User: A tryptophan sits in a loop at the binding site of this target, a DUF4065 domain-containing protein from Chloroflexota. How does an 86-residue minibinder engage it?

Target sequence: MENKEVLLLVVASADDEGLTPLQLQKSLFLVGECSLPELPSDFYTFVPYNYGPFNPVIYGDAESLAEEGLLEYINVPGQKWSKYAATTAGLARAGEITDSISNECSKYIKDVVDWVLSLTFSELLRAIYTKYPKFRSNSVFQG

Starting binder: MSFSEILKILKQDIEIAKKDFEYALKTGDAQAFRTVIGQLYDMELVFSDFKNADWTEKERKEFDKLEKRQSKLLDKVREEYKKLKQ

Expert: The binder's second helix lies against that residue, Trp81, and reaches the target's Tyr49, Tyr51 and Phe121. The first helix meets the target loop around Val140, and the third meets the target's Lys80 and Glu63. All structures and binding outcomes here are predictions, untested by experiment.

User: Take the starting binder as the reference until a variant beats it. Is Arg34Ile, in its second helix, a stronger or weaker binder?

Expert: Much weaker, by prediction. Arg34 lies along the target's Tyr59 and Gly60 and forms a salt bridge with Glu63. The variant has no reliable placement, plausibly because isoleucine offers neither the reach nor the polar tip.

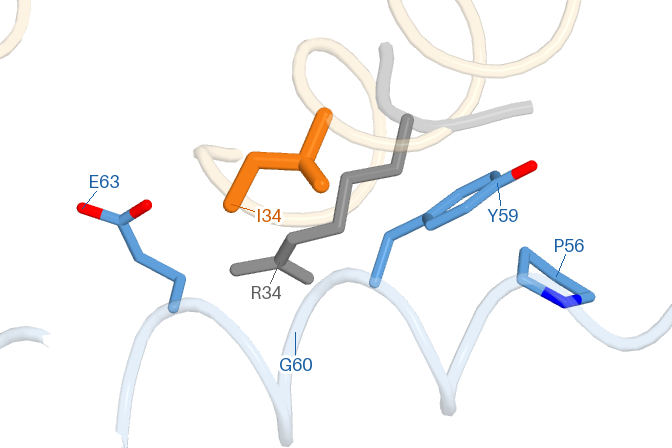
Arg34Ile near the target's Tyr59, Gly60 and Glu63, with the old side chain gray, the new one orange and target residues blue. Throughout, dashed lines are the polar contacts of just the one model drawn; the discussion ignores those that don't recur across predictions.

User: Is complex formation favoured or disfavoured by Ile9Met, in the first helix?

Expert: Disfavoured in the model. Ile9 rests against the target's Ser139 and Val140, and with methionine the binding mode becomes uncertain. A compact, branched side chain may suit this loop better than a flexible one.

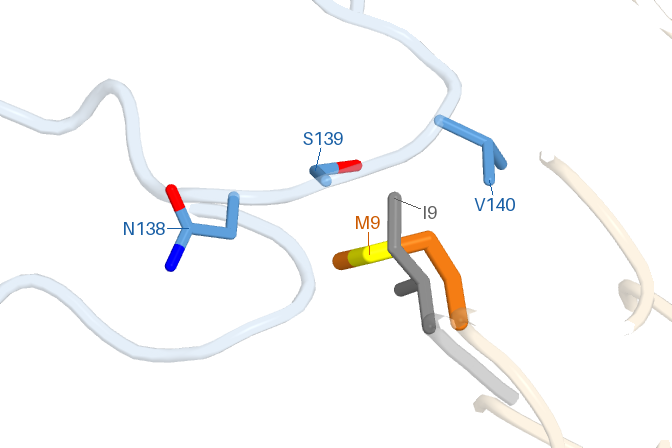
Ile9Met beside the target's Asn138, Ser139 and Val140.

User: Categorise Asp20Glu with Asp75Glu: affinity-enhancing, reducing or neutral?

Expert: Strongly affinity-reducing, as computed. Asp20, in the first helix, hydrogen-bonds to the target's Tyr49, while Asp75, in the third, pairs with Lys80. The variant keeps both charges but finds no dependable fit, suggesting that length matters at one or both positions.

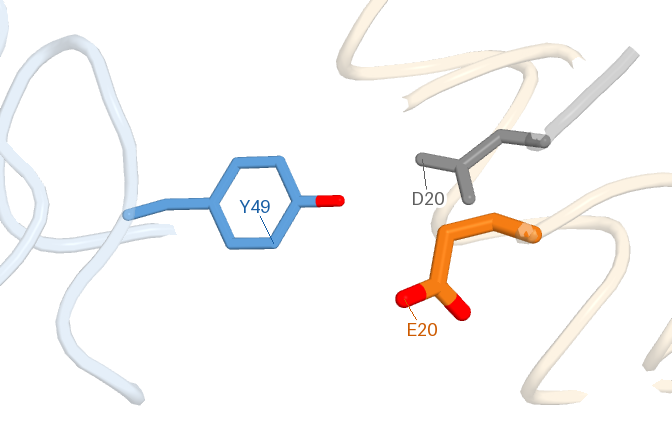
Asp20Glu beside the target's Tyr49.

User: Is Ile9Met with Phe50Tyr a gain or a loss?

Expert: A predicted loss. Ile9 and the second helix's Phe50 both touch the target's Val140, and the variant cannot be placed with confidence. Ile9Met already fares worse alone, so the added hydroxyl brings no rescue, and its own effect is unclear.

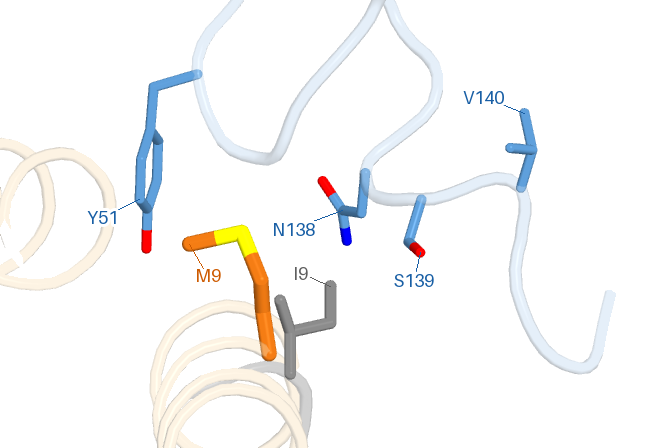
Ile9Met with the target's Tyr51, Asn138, Ser139 and Val140.

User: Is Met1Gln with Arg78Asn a favourable change?

Expert: Yes, the prediction is favourable, and this becomes the reference. Met1, at the binder's tip, leans on the target's Val140 and Gln142, which glutamine only brushes. In the third helix, Arg78 hydrogen-bonds to the target's Lys80 backbone, while asparagine makes no lasting contact. The binder's Phe50 newly reaches Phe141, but these contacts do not clearly explain the gain or single out either substitution.

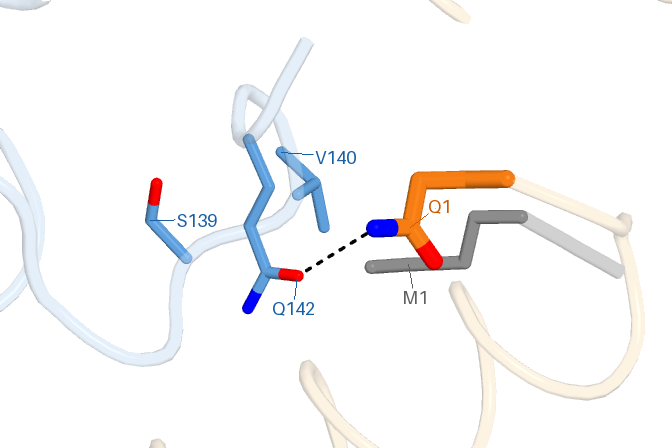
Met1Gln near the target's Ser139, Val140 and Gln142.

User: Summarise the binding consequence of Leu10Trp with Leu45Tyr.

Expert: Sharply reduced binding is predicted. Leu10, in the first helix, only grazes the target's Tyr51, whereas Leu45, in the second, nestles among Leu22, Trp81 and Phe121. No convincing complex emerges. Tyrosine may crowd that hydrophobic pocket, or tryptophan may disturb the binder's own packing.

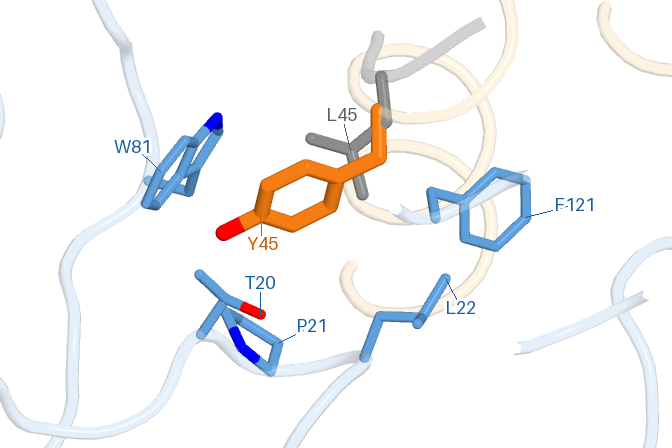
Leu45Tyr among the target's Pro21, Leu22, Trp81 and Phe121.

User: Does Tyr41Glu with Lys85Arg make a stronger or weaker binder?

Expert: A weaker one in the model. Tyr41, in the second helix, covers the target's Pro21 and Trp81, and glutamate retains only Trp81. In the third helix, arginine keeps Lys85's salt bridge to the target's Glu63 and adds one to Glu67, while the binder's Ser71 loses a backbone hydrogen bond to Lys80. Trading a ring for a charge on a nonpolar surface may outweigh the extra ion pair.

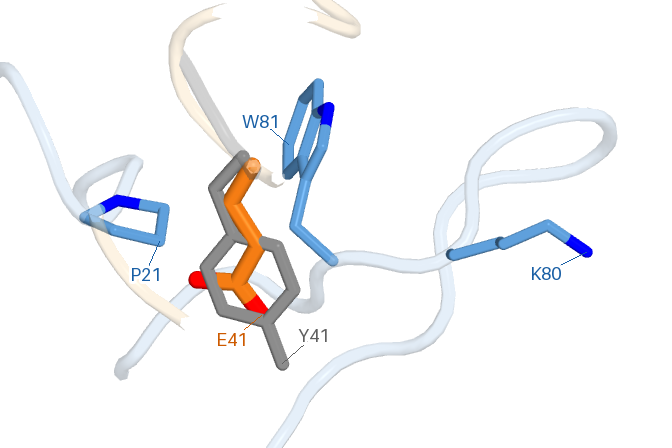
Tyr41Glu beside the target's Pro21, Lys80 and Trp81.

User: Does Tyr41Leu favour or disfavour the complex?

Expert: The prediction disfavours it heavily. Tyrosine spans the target's Pro21 and Trp81, but with leucine the binder has no settled position. Hydrophobicity alone seems insufficient, perhaps because a flat aromatic face suits those rings.

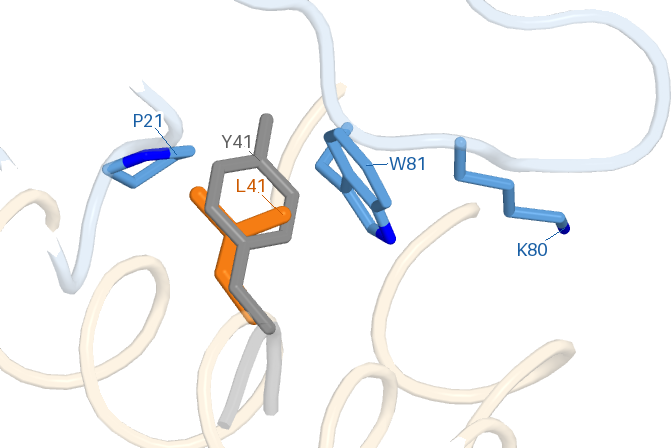
Tyr41Leu beside the target's Pro21, Lys80 and Trp81.

User: How would you categorise Ile9Trp with Leu10Asn?

Expert: As markedly affinity-reducing in the model. The reference has Ile9 against the target's Val140 loop and Leu10 just reaching Tyr51, while the variant's docking is unresolved. Tryptophan may be too bulky, or asparagine, a poor helix former, may loosen the first helix.

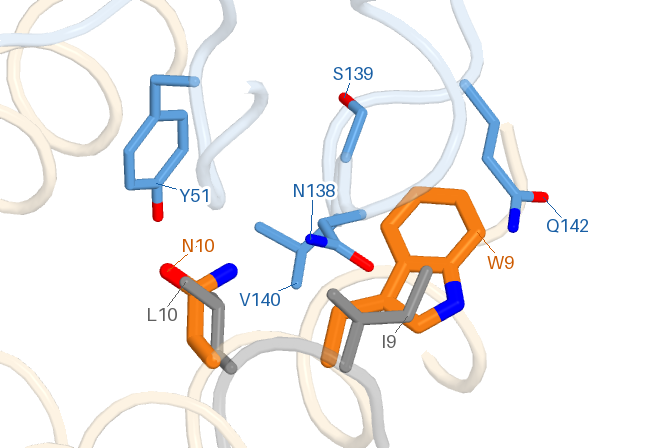
Ile9Trp and Leu10Asn near the target's Tyr51, Ser139 and Val140.

User: Is Glu44Arg, in the second helix, a gain or a loss?

Expert: Seemingly a large loss of predicted binding. Glu44 lies against the target's Gln79, Lys80 and Trp81 and hydrogen-bonds to the Lys80 backbone. Arginine yields no trustworthy arrangement, probably because it cannot accept that bond and brings positive charge near a lysine.

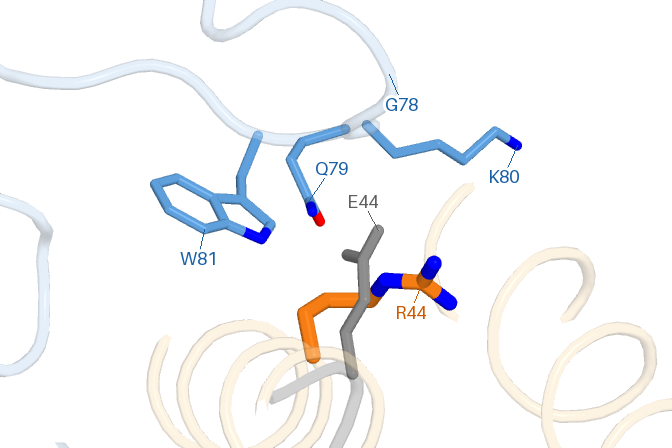
Glu44Arg beside the target's Gln79, Lys80 and Trp81.

User: Is Gln31Phe with Leu45Ile favourable?

Expert: No, it is computed to be unfavourable. In the second helix, Gln31 touches the target's Val57, and phenylalanine adds Pro56. Isoleucine keeps Leu45's contacts with the target's Trp81 and Phe121 but loses Leu22, and the binder's Asp49 loses its hydrogen bond to Ser122. Branching near the backbone may fill the pocket less well, though either substitution could be responsible.

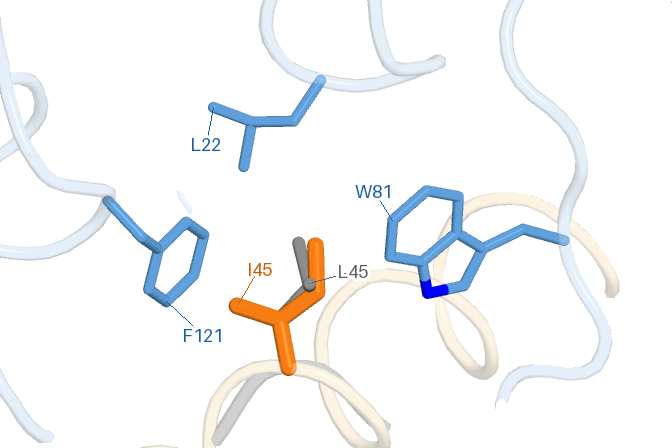
Leu45Ile among the target's Leu22, Trp81 and Phe121.

User: Summarise what Gln31Val with Leu45Met does to binding.

Expert: Predicted binding is about unaltered, so the reference stays. Valine touches the target's Pro56 instead of Val57, and methionine keeps leucine's partners while adding Pro21. The binder's Ser48 gains a hydrogen bond to the target's Gln79, but its Arg34 loses the Glu63 salt bridge. Gains and losses may cancel.

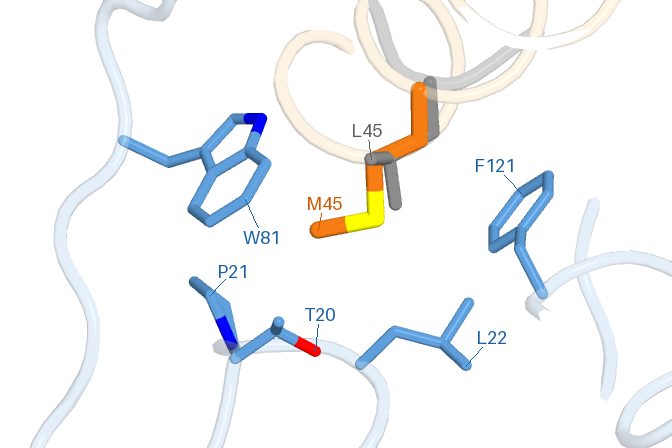
Leu45Met among the target's Pro21, Leu22, Trp81 and Phe121.

User: Is Leu45Gly a stronger or weaker binder?

Expert: Weaker, by prediction. Glycine gives up the target's Leu22 and Trp81 and scarcely reaches Phe121. The binder's Glu44 and Asp49 find new hydrogen bonds, but these apparently cannot offset an emptied pocket and a more flexible helix.

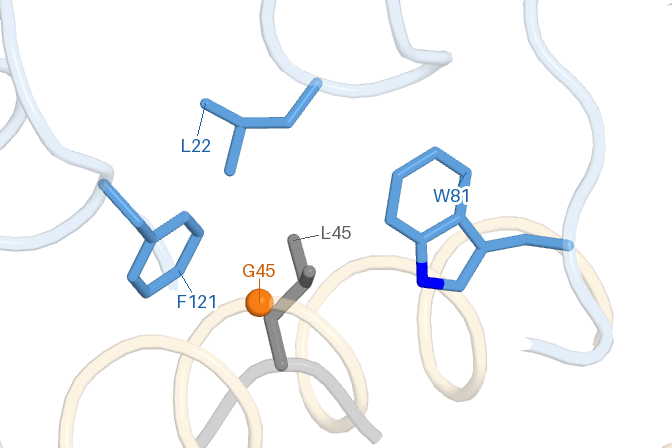
Leu45Gly beside the target's Leu22, Trp81 and Phe121.

User: Is complex formation favoured by Met43Ile with Leu45Met?

Expert: Favoured in the model, making this the new reference. Ile43, in the second helix, meets the target's Tyr51 as methionine does, and Met45 retains Leu22, Trp81 and Phe121. The binder's Ser48 gains a hydrogen bond to the target's Gln79, while hydrogen bonds to Ser122 and Lys80 disappear. A subtly better fit is possible, but neither substitution appears alone, so the credit belongs to the pair.

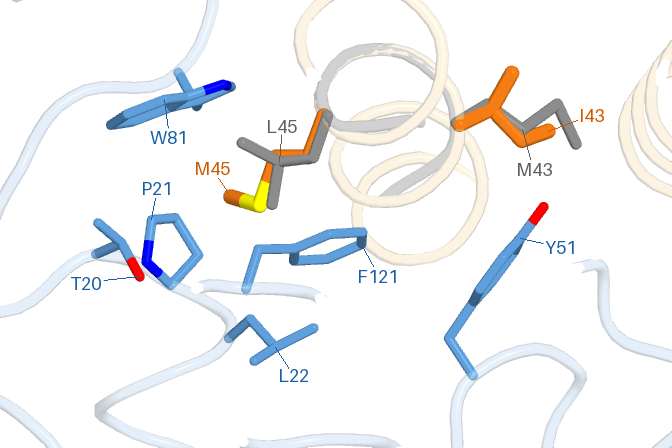
Met43Ile and Leu45Met with the target's Leu22, Tyr51, Trp81 and Phe121.

User: Categorise Ile9Pro with Asp75Tyr.

Expert: Strongly affinity-reducing, as modelled. Proline still touches the target's Val140, as Ile9 does, but may distort the first helix. Tyrosine gives up Asp75's salt bridge to the target's Lys80 without a stable replacement, and the binder's Ser71 also loses its hydrogen bond to that lysine. Either change could be costly.

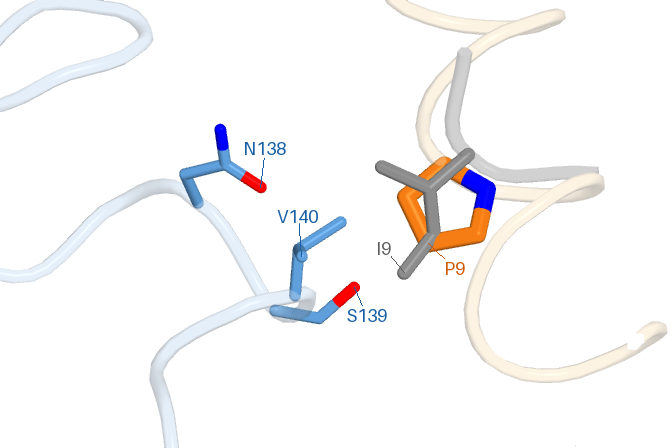
Ile9Pro beside the target's Asn138, Ser139 and Val140.

User: Is Arg34Tyr with Asp42Val a gain or a loss?

Expert: A computed loss. Tyrosine keeps the target's Tyr59 and Gly60 and adds Pro56, but the Glu63 salt bridge becomes a hydrogen bond. In the second helix, valine keeps Asp42's contact with the target's Tyr51 and adds Leu22 and Phe121, while the binder's Ile43 loses Tyr51. The added packing may not repay the missing ion pair, although the two effects cannot be separated.

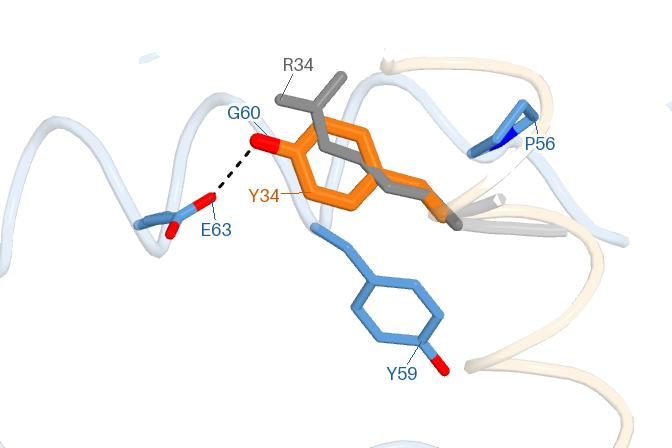
Arg34Tyr near the target's Pro56, Tyr59, Gly60 and Glu63.

User: Is Tyr41Trp a favourable change?

Expert: Yes, it is predicted to be favourable and becomes the reference. Tryptophan keeps tyrosine's contacts with the target's Pro21 and Trp81 and extends to Tyr59. The binder's Asp49 and Phe50 also pick up the target's Phe121 and Val140, respectively. Given the results with glutamate and leucine, a broad aromatic surface seems to suit this spot.

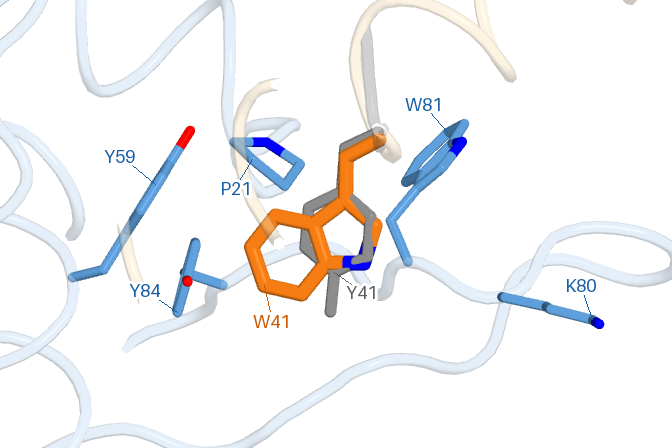
Tyr41Trp among the target's Pro21, Tyr59, Trp81 and Tyr84.

User: Which design is best overall?

Expert: That last variant, carrying Met1Gln, Tyr41Trp, Met43Ile, Leu45Met and Arg78Asn. Its interface is confidently modelled, and its predicted binding is far better than the starting binder's.

Final binder: QSFSEILKILKQDIEIAKKDFEYALKTGDAQAFRTVIGQLWDIEMVFSDFKNADWTEKERKEFDKLEKRQSKLLDKVNEEYKKLKQ

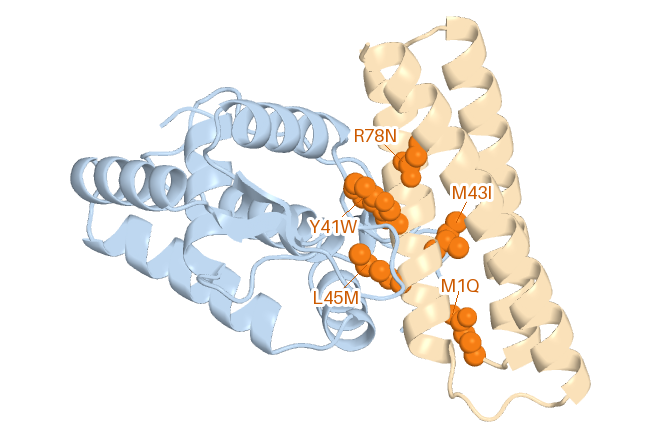
The final complex, with the target pale blue, the binder pale orange and side chains that differ from the start as orange spheres.

User: What does this target want from a binder?

Expert: The predictions favour a second helix with a large aromatic at position 41, against the target's Pro21, Tyr59 and Trp81, and methionine or leucine at 45, among Leu22, Trp81 and Phe121. Isoleucine suits both position 43, by the target's Tyr51, and position 9, by Val140.

Around this core, they favour keeping the binder's Arg34 for the target's Glu63 and its Glu44 for the Lys80 loop. Asp20 and Asp75 also look worth keeping, for the target's Tyr49 and Lys80, though that evidence comes from paired substitutions.

They disfavour removing the ring at 41, emptying position 45, reversing the charge at 44, and replacing Arg34 or Ile9. Extra contacts alone do not ensure better predicted binding, especially when an existing salt bridge or pocket contact is given up.